Q: The target is a HybE family [NiFe] hydrogenase assembly chaperone from Nevskiaceae.

Target sequence: MNRPGPAELARRGEELANVFREIAATRMAGMPLLNPALQVEAIGFAPCSGADEDAVLGILLTPWCMNLIYLAQDESVLAAPGASRLHELGAEHYSFIGAHEPAFGAYEMCSLYSPVFEFSAQEVARAVALEVLRCLRQPQEEIEQPSRRRLLLGGGVATRP

Starting minibinder: DEEELFRYFVNNFLFLLEAMYENDDKEALEEFRKEFRKESSKLSEERRELAEEMLEWLEKEMR

A model of the two together, with the target as the first chain:
């Protein structure tokens, strides 16, 4: 099996969303953390630039969390489930945790928001996710609003010694 | 940072849920609860209560 190219890998974001729609309908049904105004959505999955050009970054929004998702062509380079590793995104370092879903494969995630009760509607959450991605994908000196920097700082980093 | 700790809890809860759904590993739940109690004093009362509610929900679903 050939490894996917970056564009094909980016399309896998919707595959991950489909897996999580099933999770939302089954093992997460009724869980206290759910925001009923939200649905699972893959947002802004696109190839990384620079040193990680063989990878894809996007956001998975669910009724219980908003996570950055990192996908790789070669899944063997990803952190083992539960383990973490650092990625440099924009001007900051972010700790991603390895994850695995049988119906999808391996990926890494970094929590931006959990819980997600503060988002009153899908379009509000989507707008926040898109702005986070825009900020992460631009050079530091081009950040247009200080409040968007606060979004990144408020949502982006889990570090453990 | 309390917010980072809670996000870490939610992510690990999701891994636990997957493990229990796939393997019905009730011992993993007890180990997770034990680990959570070691760190729970670092969370606000609100976050601690939500975390306990999530764990109680999971115990109910697996019984």
């Amino acid at each position: 099996m050939n490894r996917p190219g970056p564009a094909e890998l980016a399309r896998r974001g919707e595959e991950l969303a489909n897996v999580f729609r099933e999770i939302a309908a089954t093992r997460m049904a009724g869980m206290p953390l759910l925001n009923p105004a939200l649905q699972v959505e893959a947002i802004g999955f696109a190839p990384c630039s620079g040193a990680d050009e063989d990878a894809v970054l996007g956001i998975l929004l669910t009724p219980w969390c908003m996570n950055l998702i990192y996908l790789a062509q070669d899944e063997s380079v990803l952190a083992a489930p539960g383990a973490s590793r650092l990625h440099e995104l924009g001007a900051e370092h972010y700790s991603f945790i390895g994850a695995h879903e049988p119906a999808f494969g391996a990926y890494e995630m970094c929590s931006l928001y959990s819980p997600v009760f503060e988002f009153s509607a899908q379009e509000v959450a989507r707008a926040v996710a898109l702005e986070v991605l825009r900020c992460l994908r631009q050079p530091q000196e081009e950040i247009e609003q200080p409040s968007r920097r606060r979004l990144l700082l408020g949502g982006g980093v889990a570090t453990r010694p | 940072d309390e917010e980072e700790l809670f996000r870490y809890f939610v992510n690990n809860f999701l891994f636990l849920l997957e493990a229990m759904y796939e393997n019905d590993d009730k011992e993993a739940l007890e180990e997770f609860r034990k680990e959570f109690r070691k760190e729970s004093s670092k969370l606000s009362e609100e976050r601690r209560e939500l975390a306990e509610e999530m764990l109680e929900w999971l115990e109910k679903e697996m019984r």

A: All structures and binding effects here are computed predictions, not measurements.

Q: The first candidate carries L50I and E53Q in the binder's third helix, where Leu50 rests on the target's Leu33 and Glu53 on its Pro32. What happens?

A: Predicted affinity is about the same, so the starting design remains the template, the best design so far on which each candidate is built. Ile50 only grazes target Leu33, while Gln53 still meets Pro32, a contact that apparently needs no negative charge.

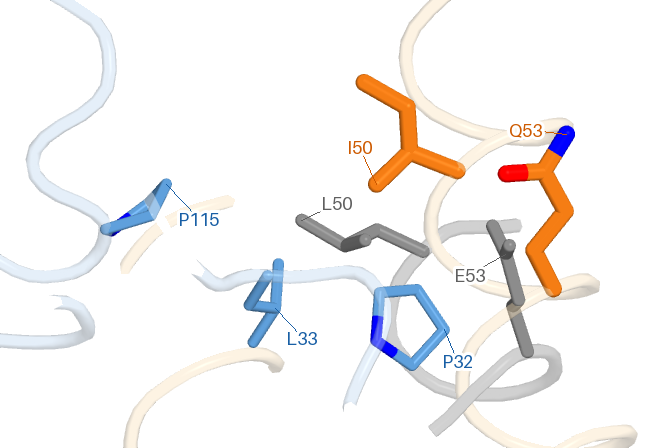
L50I and E53Q near target Pro32, Leu33 and Pro115, with old side chains gray, new ones orange and target residues blue. These views use one predicted model apiece and draw its polar contacts as dashes; only those that persist from model to model count as bonds in the text.

Q: Val10, in the binder's first helix, touches target Leu33 and Ser114. What does V10I do?

A: It leaves predicted binding essentially unchanged and is not kept. Ile10 meets the same two residues, so its extra carbon seems to add little.

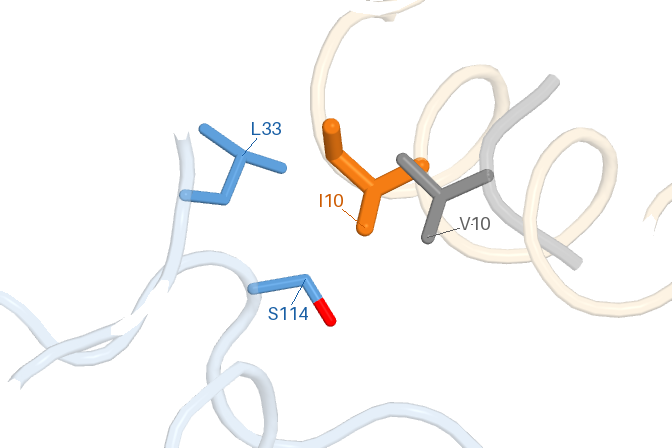
V10I beside target Leu33 and Ser114.

Q: And F6Y? Binder Phe6 lies against target Ser114 and Pro115.

A: That mutation is expected to hurt. The candidate has no reliable placement on the target, so its contacts cannot tell us why. One possibility is that the added hydroxyl is costly to bury.

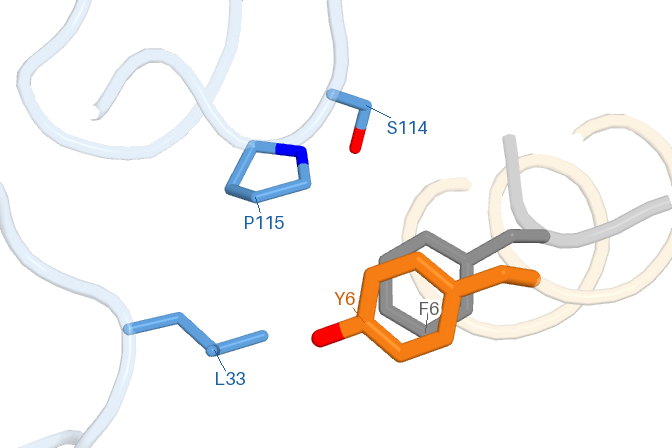
F6Y with target Leu33, Ser114 and Pro115.

Q: Binder Trp57, in the third helix, covers target Gly30, Met31 and Pro32 and hydrogen bonds to the Gly30 backbone. How does W57Y fare?

A: Predicted affinity is lower. Tyrosine changes both the ring's shape and the position of its hydrogen bond donor, but the modelled complex is too uncertain to show a cause.

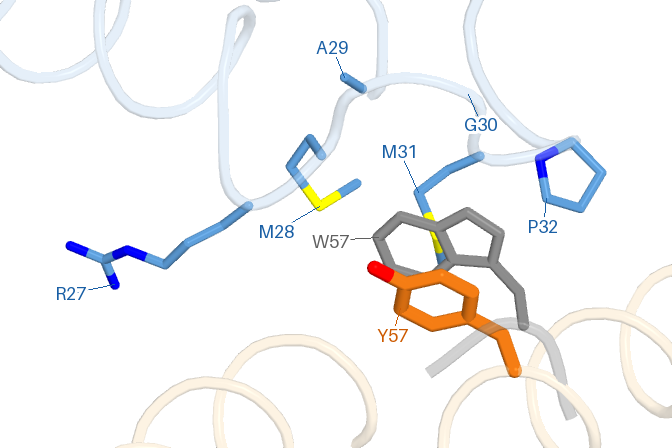
W57Y along the target stretch from Arg27 to Pro32.

Q: What about E22Q with E53K? Glu22, in a binder loop, just brushes target Arg27, and binder Glu53 sits on target Pro32.

A: The pair is predicted to boost binding greatly, and this candidate becomes the template. Gln22 hydrogen bonds to the backbone of target His100, and Lys53 keeps the Pro32 contact. Binder Asn11 gains hydrogen bonds to target Ser111 and Ser114, although some packing is lost elsewhere. Removing negative charge from an acidic binder may ease its approach near target Glu101, but neither mutation can be credited alone.

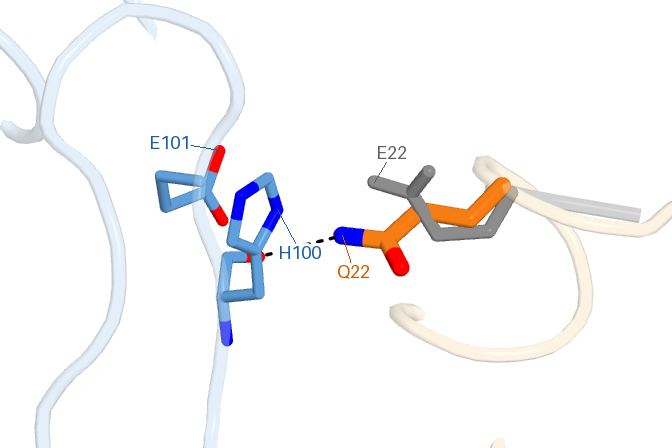
E22Q near target His100 and Glu101, with the old binder laid onto the new pose.

Q: Binder Phe6 now touches target Pro115, while binder Arg7 meets target Gly154 and hydrogen bonds to the Leu112 backbone. What comes of F6M with R7S?

A: Together they are expected to hurt. Ser7 finds a hydrogen bond to the backbone of target Ser114, but Met6 makes no lasting contact. The new bond probably fails to make up for what the ring and the arginine supplied.

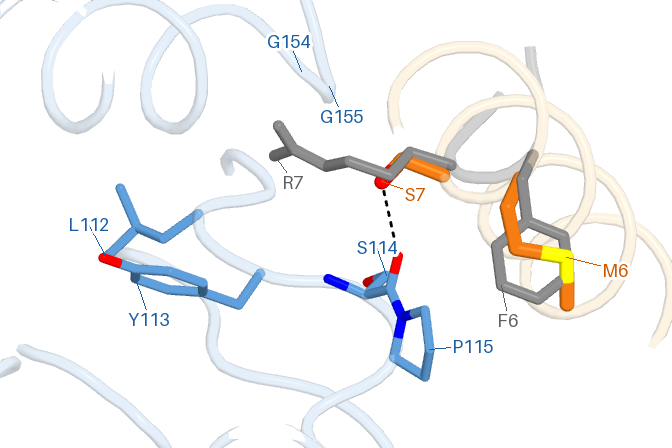
R7S and F6M near target Leu112, Ser114, Pro115 and Gly154.

Q: Another candidate combines R7Q, V10F, E18D and L50Y. Arg7 has those same partners, and Val10 touches target Leu33, Ser114 and Pro115. Glu18 forms a salt bridge with target Arg27 but sits near the like-charged Glu101, and Leu50 meets target Pro32, Leu33 and Phe117. What is the prediction?

A: Predicted affinity is far lower. Gln7 hardly reaches target Ser114, Phe10 extends to target Met31 and Trp64, Asp18 keeps both charged neighbors, and Tyr50 retains only Leu33. The bulky Phe10 may crowd its site, though the individual effects cannot be separated.

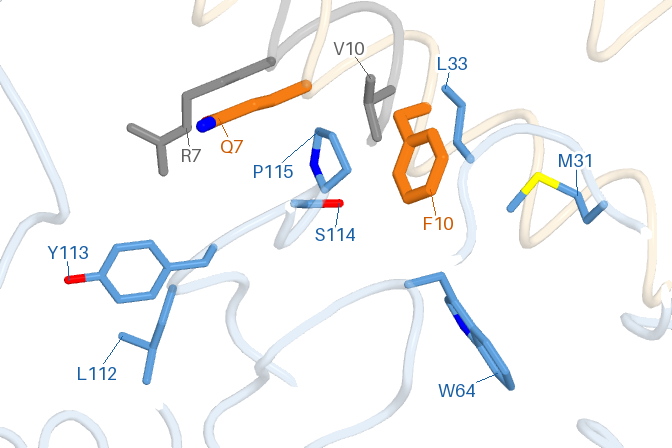
V10F and R7Q among target Met31, Leu33, Trp64, Ser114 and Pro115.

Q: How about F6Y, R7F, F13Q and L50M? Binder Phe13 rests on target Met31, while the other positions contact the target around Pro115, Leu112 and Leu33 as before.

A: This set is predicted to diminish binding sharply, and no dependable bound arrangement emerges. F6Y is already unfavorable alone, and making position 13 polar may remove useful hydrophobic contact too.

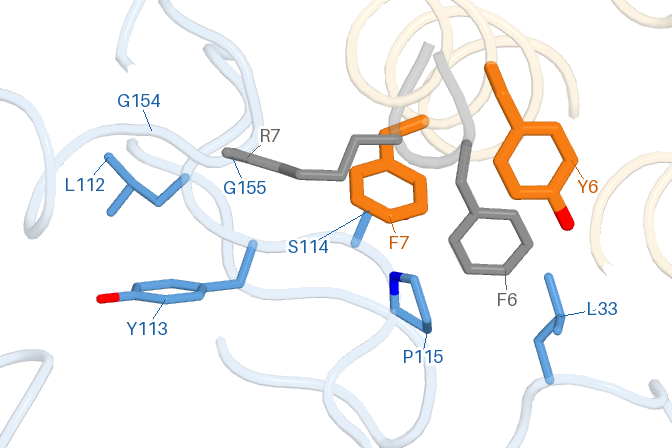
R7F and F6Y near target Leu33, Leu112, Ser114 and Pro115.

Q: F6I and Y21L replace two binder rings, Phe6 on target Pro115 and the loop residue Tyr21 on target Arg27. Where does that lead?

A: To much lower predicted affinity, with no trustworthy pose to inspect. Branched side chains may be poor substitutes for flat rings, which often lie well against proline and arginine.

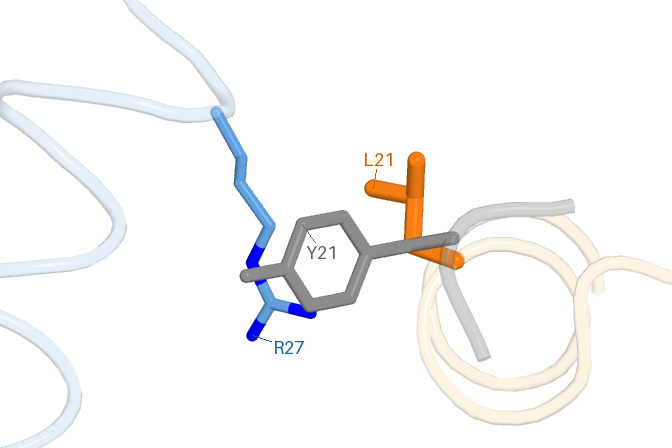
Y21L beside target Arg27.

Q: Take R7Q, E18F, D24I and W57F. Arg7 bonds to target Leu112, Glu18 lies near target Arg27 and Glu101, and the loop residue Asp24 has no steady partner. Trp57 covers target Met28 and Gly30 through Pro32. What is expected?

A: The combination is expected to help, and all four mutations enter the template. Phe18 nestles among target Phe20, Ile23, Met28 and Trp64. Gln7 hydrogen bonds to the backbone and side chain of target Ser114. Phe57 loses target Gly30 but keeps the other partners, and Ile24 still has none. Trading a salt bridge for hydrophobic burial at position 18, while removing a repulsion, is a plausible reason, though that mutation is not isolated.

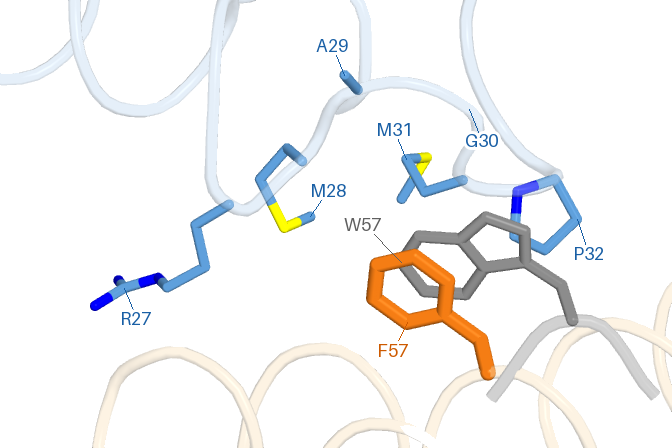
W57F beside target Met28, Gly30, Met31 and Pro32.

Q: On this template, binder Val10 touches target Leu33, Ser114 and Pro115, and binder Leu50 touches target Pro32. What do V10L and L50F do?

A: They are expected to hurt badly. Phe50 adds target Leu33, but the binder shifts: Leu10 and Gln7 lose their hold on target Ser114, and Phe6 leaves Pro115. Since isoleucine is tolerated at position 10, that site may prefer a compact side chain branched close to the backbone.

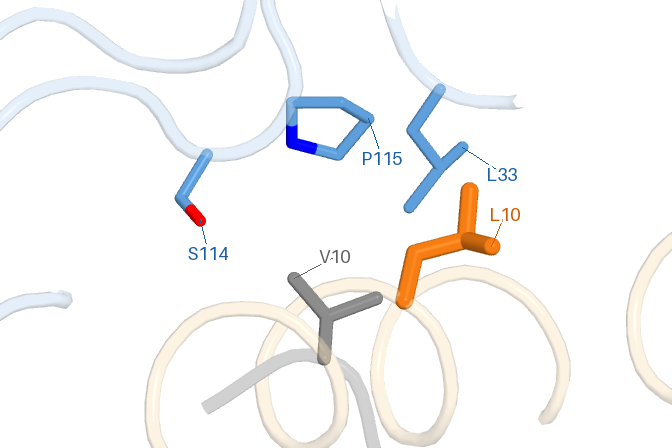
V10L with target Leu33, Ser114 and Pro115.

Q: And L14D with M54L? Binder Leu14 leans on target Trp64, and binder Met54 on target Pro32 and Leu33.

A: Predicted affinity holds roughly level, and the template stays. Asp14 hydrogen bonds to target Ser114, and Leu54 keeps both partners. The binder moves, giving up the Gln7 bonds and the Phe6 contact while Phe18 gains target Ile97, Ala99 and Met109. The gains and losses may cancel.

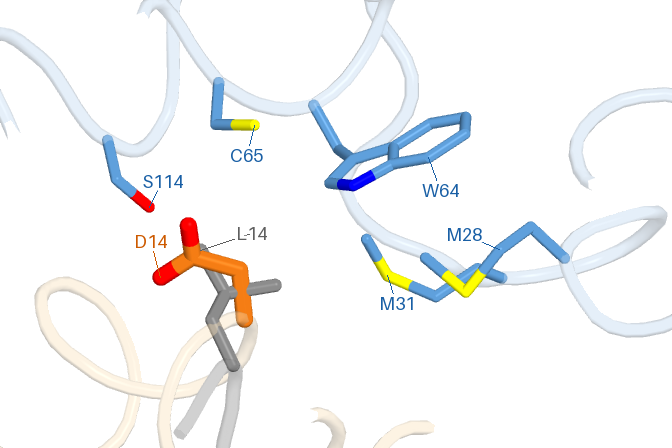
L14D near target Met28, Trp64 and Ser114.

Q: Lys42, in the binder's second helix, has no persistent contact with the target. What about K42G?

A: It is predicted to diminish binding. Gly42 makes no steady contact either, so the effect looks indirect. Glycine tends to destabilize helices and may loosen the support behind the binding face. Across that face, binder Phe18 trades target Phe20 and Ile23 for Ile97 and Ala99.

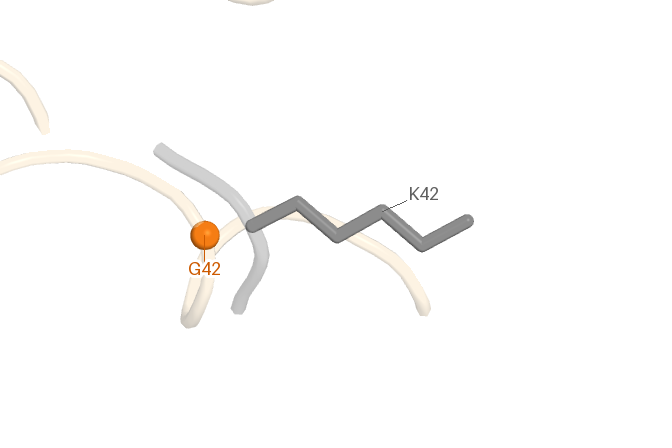
K42G, with no target residue close enough to be drawn.

Q: Consider F18Y, K53Q, F57A and E61D. Phe18 occupies the hydrophobic patch around target Trp64, and Lys53 touches target Pro32. Phe57 covers target Met28, Met31 and Pro32, and Glu61 skims target Arg27. How does this candidate do?

A: Its predicted affinity is much lower. Tyr18 hydrogen bonds to target Trp64 and touches Phe20 and Met109, but loses Ile23 and Met28. Ala57 keeps only target Met31, while Gln53 and Asp61 retain the old contacts. The pose changes, and Gln7 lets go of target Ser114. A hydroxyl in the hydrophobic patch could be responsible, but the accompanying mutations leave that uncertain.

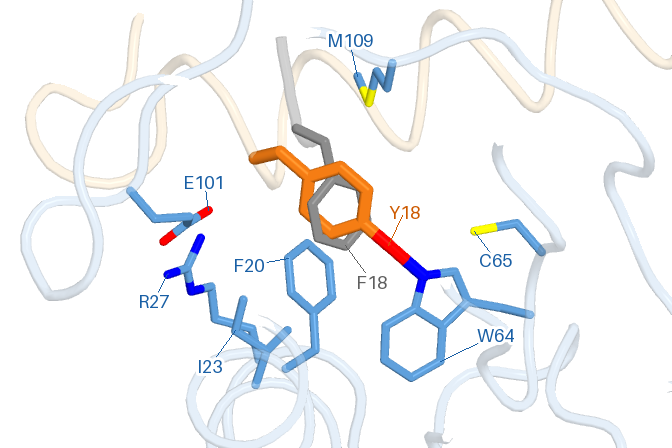
F18Y among target Phe20, Ile23, Trp64 and Met109.

Q: What of L14P and Y21Q, with binder Leu14 on target Trp64 and binder Tyr21 on target Arg27?

A: They are predicted to diminish binding severely. Both positions keep their partners, and Gln21 even hydrogen bonds to Arg27, yet the binder shifts and loses its Phe6 and Gln7 contacts. Proline cannot donate a backbone hydrogen bond and likely distorts the first helix. Losing the tyrosine may contribute as well.

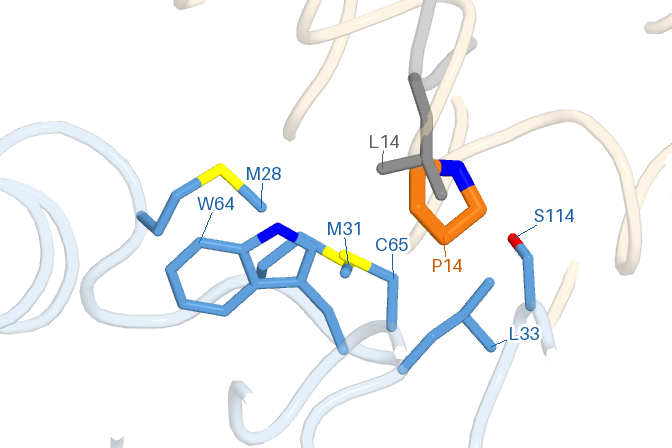
L14P near target Met31, Leu33, Trp64 and Ser114.

Q: Binder Ala19 lightly touches target Pro81, Gly82, Ile97 through Ala99, and Met109. What if A19E comes with Y21E, replacing the ring on target Arg27?

A: That is expected to hurt a great deal. Glu19 only brushes target Gly82, and Glu21 has no stable contact despite the opposite charge on Arg27. Binder Phe15 also loses target Ile97. The largely nonpolar surroundings of position 19 probably suit a charge poorly, and nothing replaces the tyrosine's packing.

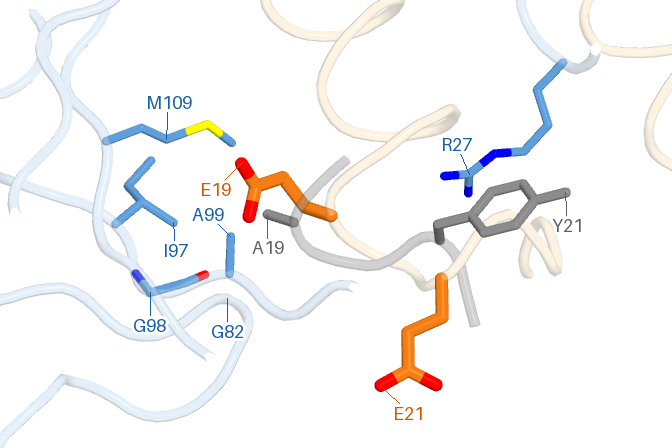
A19E and Y21E near target Arg27, Gly82, Ile97 and Met109.

Q: Y21F alone removes just the hydroxyl from that ring on target Arg27. What follows?

A: Predicted affinity is far lower. Phe21 still touches Arg27 and adds target Met28, but the binder repositions, with Phe6 leaving target Pro115 and Leu14 leaving target Trp64. The hydroxyl appears important, although the contacts of Tyr21 do not explain why.

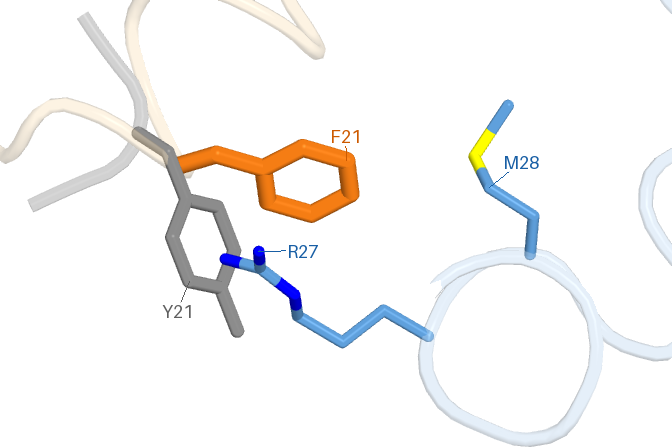
Y21F beside target Arg27 and Met28.

Q: And F57A by itself, where the binder's ring covers target Met28, Met31 and Pro32?

A: It is predicted to boost binding, and this candidate becomes the template. Ala57 touches only Met31, and binder Leu50 loses target Pro32, so the contacts do not account for the gain. Perhaps a small residue that favors helices lets the binder settle more easily against this target loop. The result also suggests that the earlier candidate containing F57A suffers from its other mutations.

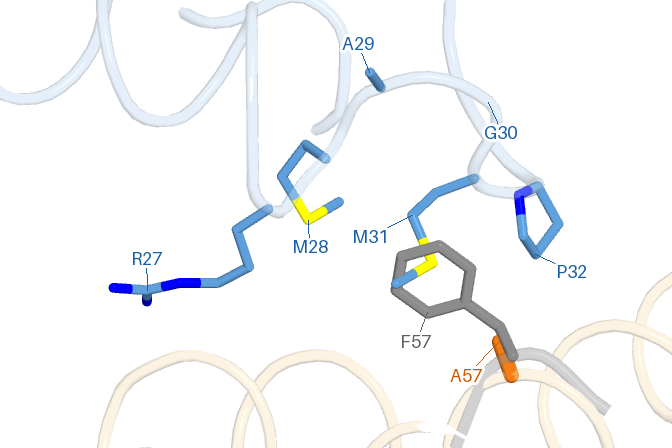
F57A beside target Met28, Met31 and Pro32.

Q: Which design is best overall?

A: That one, with predicted affinity far higher than at the start and a confidently modelled interface. Relative to the starting design, it carries R7Q, E18F, E22Q, D24I, E53K and W57A.

Final sequence: DEEELFQYFVNNFLFLLFAMYQNIDKEALEEFRKEFRKESSKLSEERRELAEKMLEALEKEMR

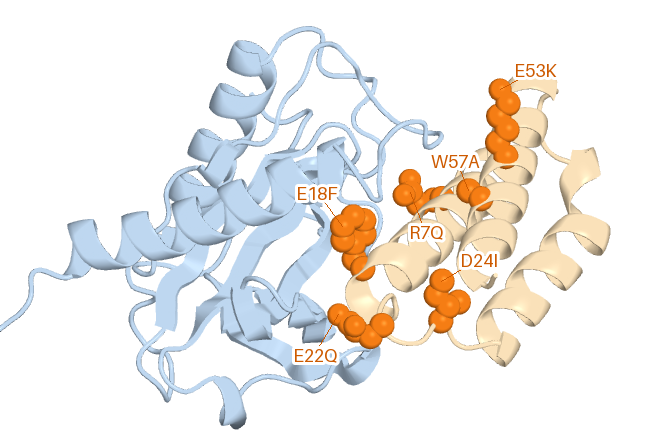
The whole final complex, with the target pale blue, the binder pale orange and side chains that differ from the start as orange spheres.

Q: So what does this target want from a binder?

A: The predictions favor a mostly hydrophobic face on the first helix. Phe18 sits among target Phe20, Ile23, Met28, Trp64 and Met109, with Leu14 on target Trp64, Phe15 on target Gly82 and Ile97, and Leu17 on target Met28 and Met31. Toward one end, they favor Phe6 on target Pro115, valine or isoleucine at position 10, and the amides of Gln7 and Asn11 bonding to target Ser114. At the other, they favor tyrosine specifically at position 21 against target Arg27, followed by a neutral Gln22.

The target loop from Met31 to Leu33 is met by binder Phe13, Lys53, Met54, Ala57 and Glu61, and position 57 needs no large ring. The support for Gln7, Phe18, Gln22 and Lys53 comes only from combined mutations.

The predictions disfavor replacing Tyr21, adding a hydroxyl to Phe6, and putting glycine at position 42. Less certainly, since other mutations accompany them, they also disfavor leucine or phenylalanine at 10, proline at 14, tyrosine at 18 and a negative charge at 19.